Q: What is the target?

A: It is bacterial aminodeoxychorismate/anthranilate synthase component 2, and the binder is a nanobody.

Q: Here is the target sequence: MKVLLVDAFDSFVYVIEHYYSALGVETQVVRVNEDPLTRYREWQPDLLVLGPGPGTPQEHGYFNLLKNIDSSQPVFGVCLGHQAIGEYFGWQLTHAPTVQHGKFSNISHDGKGVFSGLPNPMRVVRYHSLVLQCSDRSNEIYMSAYDTTENNVMALRHRDRPIEGVQFHPESIGTEDGLKIIQNSLKLVSMFKNPKLLSSY

And the starting nanobody: QVQLVESGGGLVQVGGSLRLSCVVSGSTFSGFPIGWYRQAPGKRREMVADIFENGNTNYAGSVKGRFTISRDNAKKTSYLQMNNVKPEDTGVYYCRLPIFEGYWGQGTQVTVSS

Here is the predicted structure of the unmutated complex.
């Protein structure tokens, strides 16, 4: 199994990489300025992970990457990567009501995908000033978790494609069962192990 | 404009049952969780239960096994079935959609009497 992590200039991406490597996954990290689309095409990863980073998804070219990967490609987004997926599929990125600097939140989740077998509610760590707002413009993605105090979107899932994202940091030591989130993200790959499905998308 | 209207509150005896309803208008109800919250006099508002589009539910420990949340997406309605009610269940009950900064209804009063 091969995982390509896209680094949007945030050292937390290497904590994520370490956890995938500890699971026995072959992992490469590519920075957003090192042509991640070419690396994707040449290396053909089983899972593409859109990593955290400062600023906005558009500043780092995440939309161009999402536009140009195969529609069957498994994708997992963390923090900025989650925001990129949501915005790409028609949700709006806005300022969070409260700036989050290592703050704990309790989230409610739907018990599926990356949340399979996890406690509910669960405690997570957040490092962001931006948050997604749901939009009536898209039926392709849905909310899979939210913060029960401020009701901010905390996770999303695509209805038909193997794509999930989390607003929080599963790699942080303060996130309850964060390694299980990372382990569960590998299940996105098992949905699309048929090479003929990749050619048909 | 989004509106949430709670109904079904009232006086109920300890150990009794009551069914609350929340009707949502002006919003995409499908694709989003809906939650029930309550506020006792002098207390902070607390989550009671929520339900996701896929039917997955979560309950506060204080109501688990006694309350049941459900939803009817065609009617844009959520229900909270309250069984074996206790005095501590007294309060104003609100439903909420977690879109934007959340839409709240005006609430429905539940009063549990002995």
């Amino acid at each position: 199994m091969k995982v390509l992590l896209v680094d949007a200039f945030d050292s937390f991406v290497y904590v994520i990489e370490h956890y995938y490597s500890a699971l026995g996954v072959e992992t490469q990290v590519v920075r957003v300025n090192e042509d991640p689309l070419t690396r994707y095409r040449e290396w053909q990863p089983d899972l593409l992970v859109l990593g955290p980073g400062p600023g906005t998804p558009q500043e780092h070219g995440y939309f161009n990457l999402l536009k140009n990967i195969d529609s069957s490609q498994p994708v997992f987004g963390v923090c900025l990567g989650h925001q990129a997926i949501g915005e790409y599929f028609g949700w709006q990125l806005t300022h969070a009501p409260t700036v989050q600097h290592g703050k704990f939140s309790n989230i409610s989740h739907d018990g599926k995908g990356v949340f399979s077998g996890l406690p509910n509610p669960m405690r997570v760590v957040r490092y962001h000033s931006l948050v997604l707002q749901c939009s009536d413009r898209s039926n392709e993605i849905y909310m899979s978790a939210y913060d029960t105090t401020e009701n901010n979107v905390m996770a999303l899932r695509h209805r038909d494609r193997p794509i999930e994202g989390v607003q929080f940091h599963p790699e942080s030591i303060g996130t309850e069962d964060g390694l299980k989130i990372i382990q569960n993200s590998l299940k996105l790959v098992s949905m699309f192990k048929n090479p003929k499905l990749l050619s048909s998308y | 404009q989004v509106q949430l209207v709670e109904s079904g509150g009232g006086l109920v005896q300890v150990g009794g049952s009551l069914r609350l309803s929340c009707v949502v208008s002006g919003s995409t109800f499908s694709g989003f969780p809906i939650g029930w919250y309550r506020q006792a006099p002098g207390k902070r508002r607390e989550m009671v239960a929520d339900i996701f589009e896929n039917g997955n539910t979560n309950y506060a420990g204080s109501v688990k096994g006694r309350f049941t949340i459900s939803r009817d997406n065609a009617k844009k309605t959520s229900y909270l079935q309250m069984n074996n009610v206790k005095p501590e269940d007294t309060g104003v009950y609100y439903c909420r959609l977690p879109i934007f900064e959340g839409y709240w209804g005006q609430g429905t009063q539940v009063t549990v009497s002995s």

Where do they meet?

A: On target strands carrying Ser108, Gln133 and Tyr146, and neighbouring loops carrying Asp110, Cys134 and Asn151. Numbering is sequential along each chain, not by an antibody scheme. All structures and outcomes here are computed, with no experiment behind them.

Q: Is N56K+R96Y+E101I an improvement or a regression over the start?

A: A predicted regression. Binder Asn56 hydrogen-bonds to the backbone of target His109 and Asp110, whereas lysine only rests against Asp110, perhaps too long for this spot. Binder Tyr96 gains a hydrogen bond to target Asn151, and binder Ile101 has no steady contact. No substitution can be blamed alone.

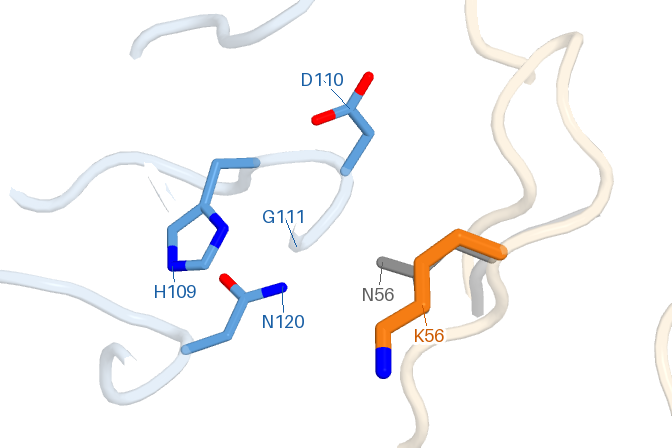
N56K beside target His109 and Asp110, with the old side chain gray, the new one orange and target residues blue. These views use one predicted model apiece and draw its polar contacts as dashes; the text follows the consensus of the predictions, so the two can differ.

Q: How would you classify F32I+N54G+N58F?

A: As affinity-reducing, by prediction. Binder Asn58 hydrogen-bonds to target Ser108, Asn120 and the His109 backbone. A phenyl ring cannot, and merely lies against Asn120, a plausible cost. Binder Ile32 still meets target Cys134, Gly54 gives up faint contacts, and binder Phe52 loses target Ala145.

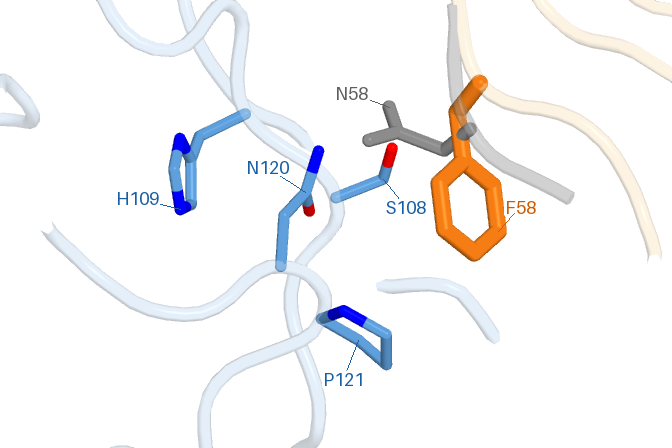
N58F with target Ser108, His109 and Asn120.

Q: Does G31T+P98Y+F100W raise, lower or preserve binding?

A: It sharply lowers predicted binding, leaving no reliable pose. In the running best, binder Pro98 sits against target Tyr146 and Asn151, and binder Phe100 against target Gln133. Larger rings may crowd this part of CDR3.

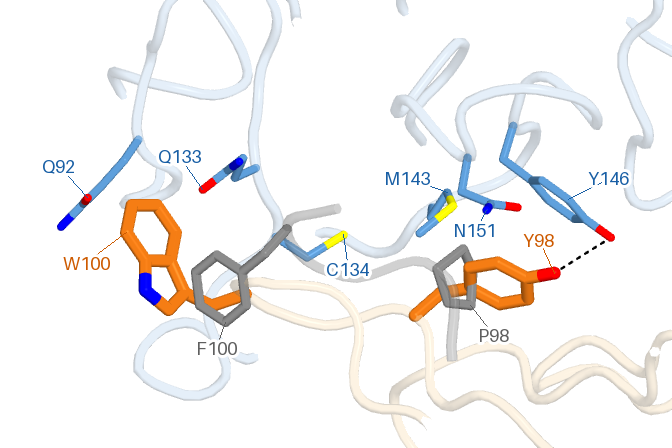
P98Y+F100W near target Gln133, Tyr146 and Asn151.

Q: Is N58W+E101M a stronger binder?

A: No, it is predicted to be far weaker, with no dependable placement. Binder Glu101 only grazes target Pro97, so the likelier cause is trading binder Asn58's hydrogen-bonding amide for a bulky indole.

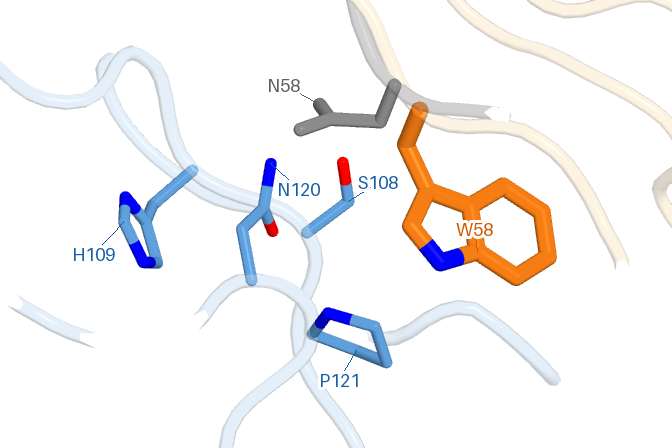
N58W with target Ser108, Asn120 and Pro121.

Q: Is F32R+P33M+F52K an improvement or a regression?

A: A large predicted regression, and the mutant's position is uncertain. Binder Phe52 normally covers target Ser108 to Asp110 and Ser144 to Tyr146, while binder Phe32 and Pro33 together meet target Cys134, Met143 and Tyr146. Flexible chains, especially charged ones, probably replace these rings poorly.

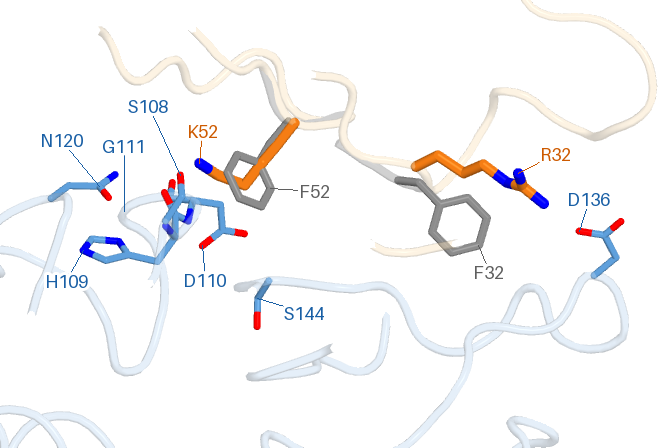
F52K+F32R laid onto the earlier pose, near target Ser108, Asp110 and Asp136.

Q: Is D50T+N58Q+E101L affinity-enhancing, affinity-reducing or neutral?

A: Strongly affinity-reducing in the prediction, without a trustworthy pose. Binder Asp50 hydrogen-bonds to target Ser108 and Tyr146, and binder Asn58 shares that serine. The replacements at both positions remain polar, suggesting that reach and geometry matter too.

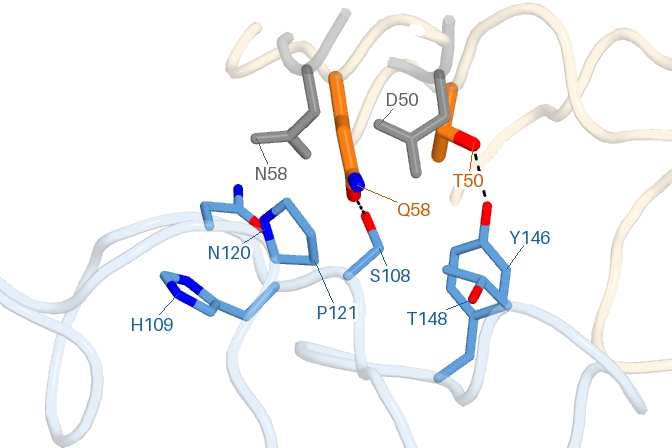
N58Q+D50T with target Ser108, Asn120 and Tyr146.

Q: Consider N54V+P98T. What happens to binding?

A: It is predicted to fall. Binder Val54 settles against target Asp110, Lys112 and Tyr142, where asparagine makes little contact. But binder Thr98 keeps target Tyr146 while losing Asn151, and binder Ile99 leaves target Cys134. Looser CDR3 packing may outweigh the gain.

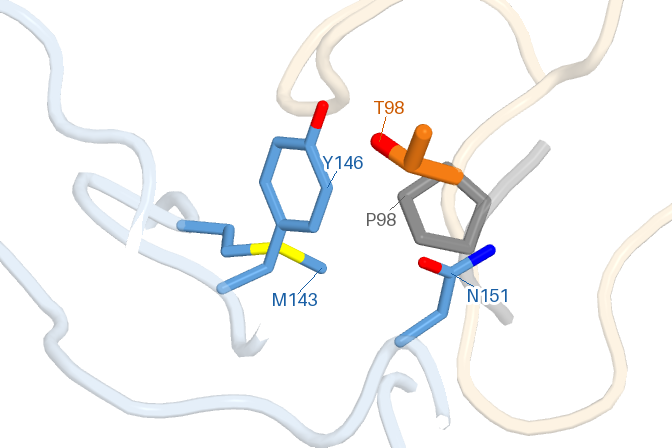
P98T with target Met143, Tyr146 and Asn151.

Q: Does F52W+E53R+N58L bind more strongly?

A: No, it is modelled as weaker, and in a different pose. Binder Trp52 moves to target Gln133 and Cys134, and binder Leu58 to target Arg137. Binder Glu53's salt bridge with target Arg159 gives way to hydrogen bonds with target Asn152 and the Glu150 backbone. These apparently fail to replace the original CDR2 contacts.

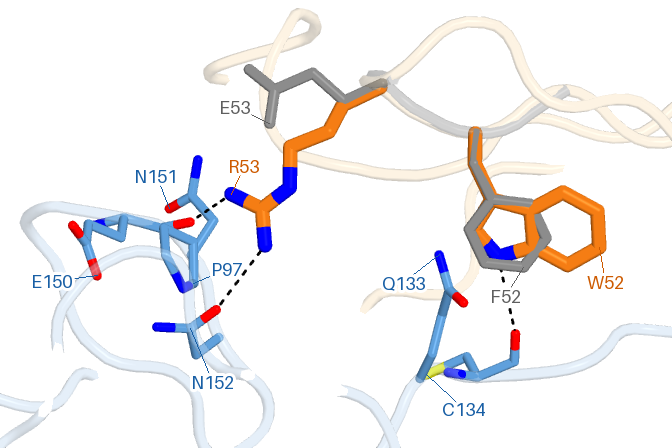
F52W+E53R near target Gln133, Cys134 and Glu150, with the old binder laid onto the new pose.

Q: Is D50T+N54P an improvement or a regression?

A: A large computed regression, with no convincing bound arrangement. Threonine may miss binder Asp50's hydrogen bonds to target Ser108 and Tyr146, and proline may distort CDR2. This mutant cannot separate those explanations.

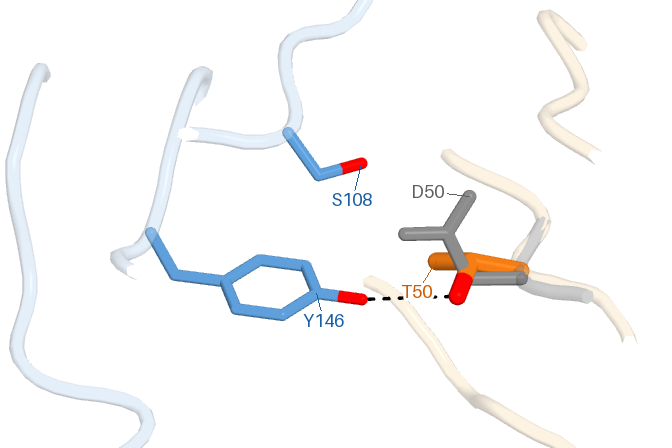
D50T with target Ser108 and Tyr146.

Q: How would you classify E53N+N56S?

A: Neutral for predicted affinity. Binder Asn53 lies against target Tyr142 instead of forming a salt bridge with Arg159, so that bridge looks dispensable. The small binder Ser56 still touches target Asp110 and hydrogen-bonds to its backbone, though no longer to His109. Binder Ile99 loses target Cys134. The starting design remains the running best.

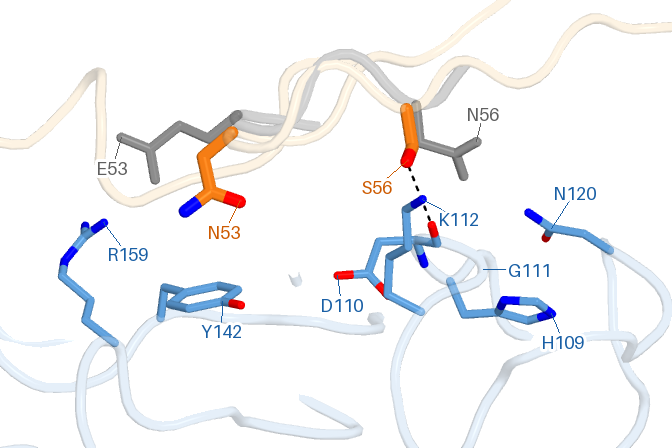
N56S+E53N with target Asp110, Tyr142 and Arg159.

Q: Does D50L+F52L+R96G raise, lower or preserve binding?

A: It greatly lowers expected binding, and no pose is credible. Leucine offers neither binder Asp50's hydrogen bonds nor Phe52's flat face, both directed at target Ser108 and Tyr146. Glycine also removes a side chain touching target Asn151. Any of these could contribute.

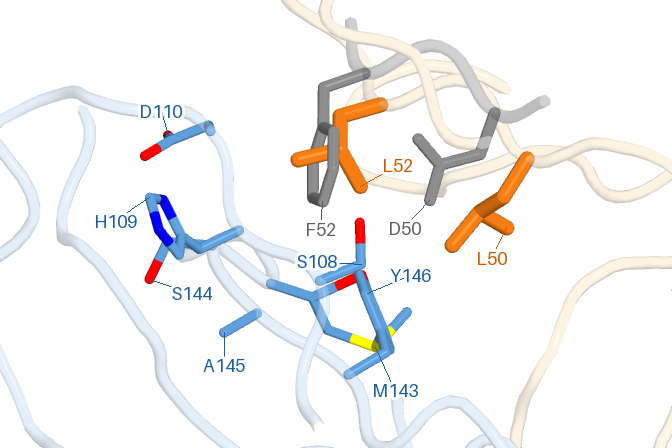
F52L+D50L with target Ser108, Ser144 and Tyr146.

Q: Is E53F+N54R+R96Q a stronger binder?

A: No, it is predicted to be much weaker. The substitutions replace the binder's salt-bridge partner for target Arg159, put a positive charge near target Asp110 and Lys112, and shorten the side chain meeting target Asn151. With no reliable pose, the contacts do not settle the cause.

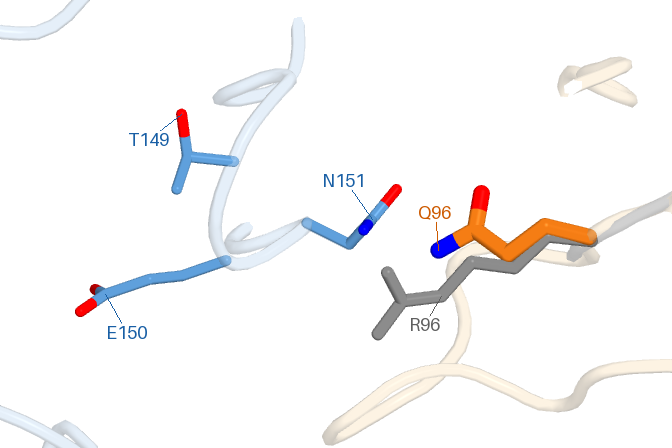
R96Q laid onto the earlier pose, beside target Thr149, Glu150 and Asn151.

Q: Is F32Y+P98I+F100R an improvement or a regression?

A: A predicted improvement, and it becomes the running best. Binder Tyr32 keeps a ring against target Cys134 and adds a hydrogen bond to target Asp136. Binder Ile98 preserves proline's contacts with target Tyr146 and Asn151. Binder Arg100 exchanges phenylalanine's contact with target Gln133 for Pro97 and a hydrogen bond to the target's His95 backbone. The new bonds may outweigh the packing lost by binder Arg96 and Ile99.

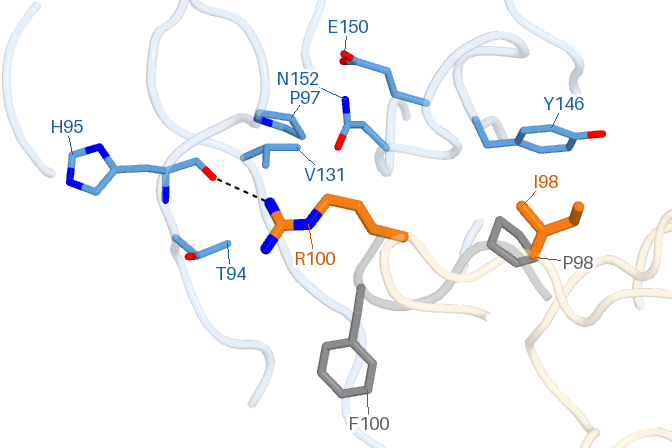
F100R+P98I with target His95, Pro97 and Tyr146.

Q: On that background, is G31L+E53T affinity-enhancing, affinity-reducing or neutral?

A: Affinity-enhancing, as modelled, and both substitutions are kept. Binder Leu31 reaches target Ser135 and Asp136, plausibly filling space that glycine leaves empty, while binder Thr53 gives up the salt bridge and only brushes target Tyr142 and Arg159. Binder Ile99 gains a backbone hydrogen bond to target Asn151, and binder Tyr32 and Arg100 pick up target Met143 and Asn152, respectively. Binder Thr28 loses target Asp136.

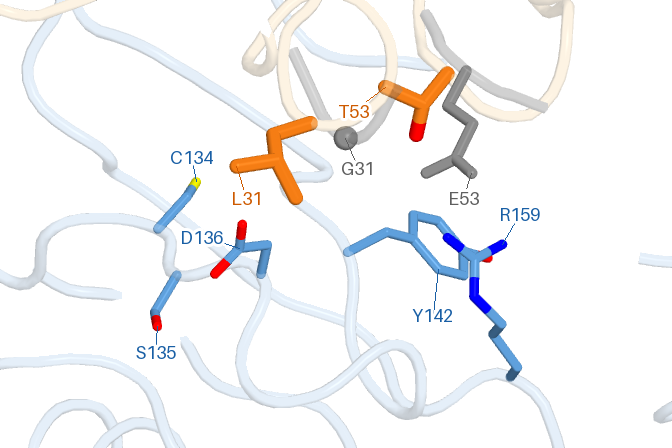
G31L+E53T near target Ser135, Asp136 and Arg159, with the old binder laid onto the new pose.

Q: Consider I34V+N56A+I99S. Does it raise, lower or preserve binding?

A: It raises predicted binding and becomes the running best, though the contacts do not explain why. Binder position 34 has no steady contact either way. Binder Ala56 keeps target Asp110 but not Lys112, binder Ser99 retains the backbone bond to target Asn151, and binder Arg100 loses target Asn152.

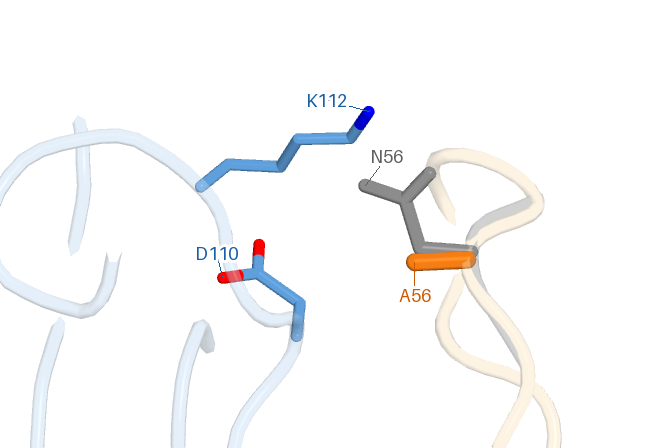
N56A with target Asp110 and Lys112.

Q: Is Y32N+T53G+E101D a stronger binder?

A: No, it is predicted to be weaker. Binder Asn32 only skims target Cys134, where tyrosine packs, and binder Gly53 loses a faint contact with target Tyr142. Binder Leu31 and Asn54 lose packing too. Binder Asp101 hydrogen-bonds to target Gln133, and CDR1 gains bonds to target Asp136 and Met143, but these seem not to compensate.

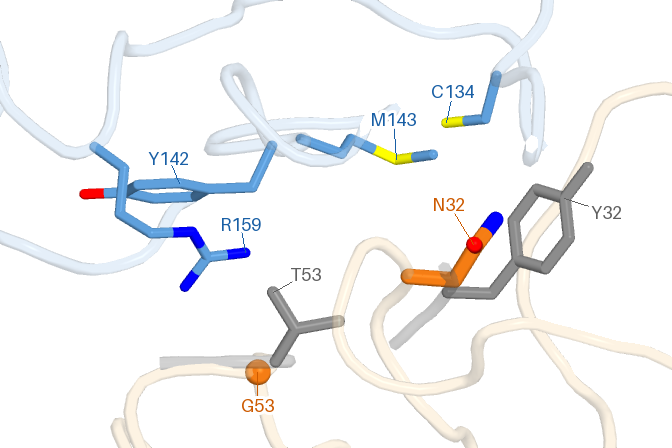
Y32N+T53G with target Cys134, Tyr142 and Met143.

Q: Which design is best overall?

A: The one carrying G31L+F32Y+I34V+E53T+N56A+P98I+I99S+F100R. It is predicted to bind far better than the start, with a confidently modelled interface.

Its sequence is: QVQLVESGGGLVQVGGSLRLSCVVSGSTFSLYPVGWYRQAPGKRREMVADIFTNGATNYAGSVKGRFTISRDNAKKTSYLQMNNVKPEDTGVYYCRLISREGYWGQGTQVTVSS

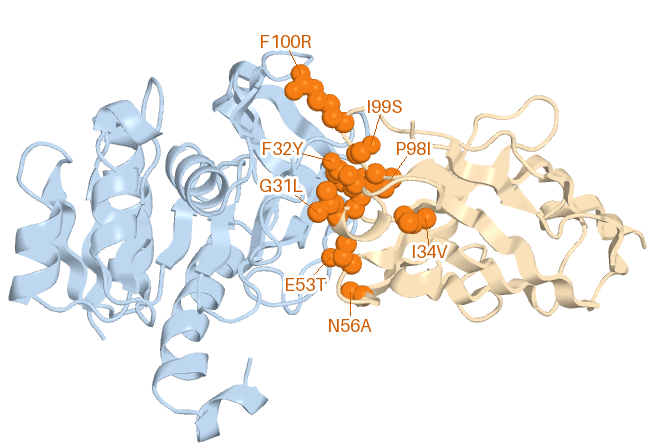
The final complex, with the target pale blue, the binder pale orange and side chains that differ from the start as orange spheres.

Q: What does this target want from a binder?

A: The predictions favor a preserved CDR2 core: binder Asp50 and Asn58 as short hydrogen-bonding side chains around target Ser108, and binder Phe52 as a flat ring spanning the target's Ser108 and Tyr146 strands. Binder Pro33 also meets that tyrosine, and binder Asn54, which ends up hydrogen-bonded to target Asp110, is best retained.

Around that core, they favor binder Leu31 and aromatic Tyr32 against the target's Cys134 to Asp136 loop, aliphatic binder Ile98 against target Tyr146 and Asn151, and long, polar binder Arg100 reaching target Thr94 and His95. Binder position 56 tolerates small residues, position 99 bonds through its backbone, and position 53 needs no salt bridge.

They disfavor replacing binder Asp50, Phe52 or Asn58, even with similar residues, as well as removing the ring at 32 or enlarging the rings at 98 and 100. Every mutant combines substitutions, so each preference for a single position remains an inference.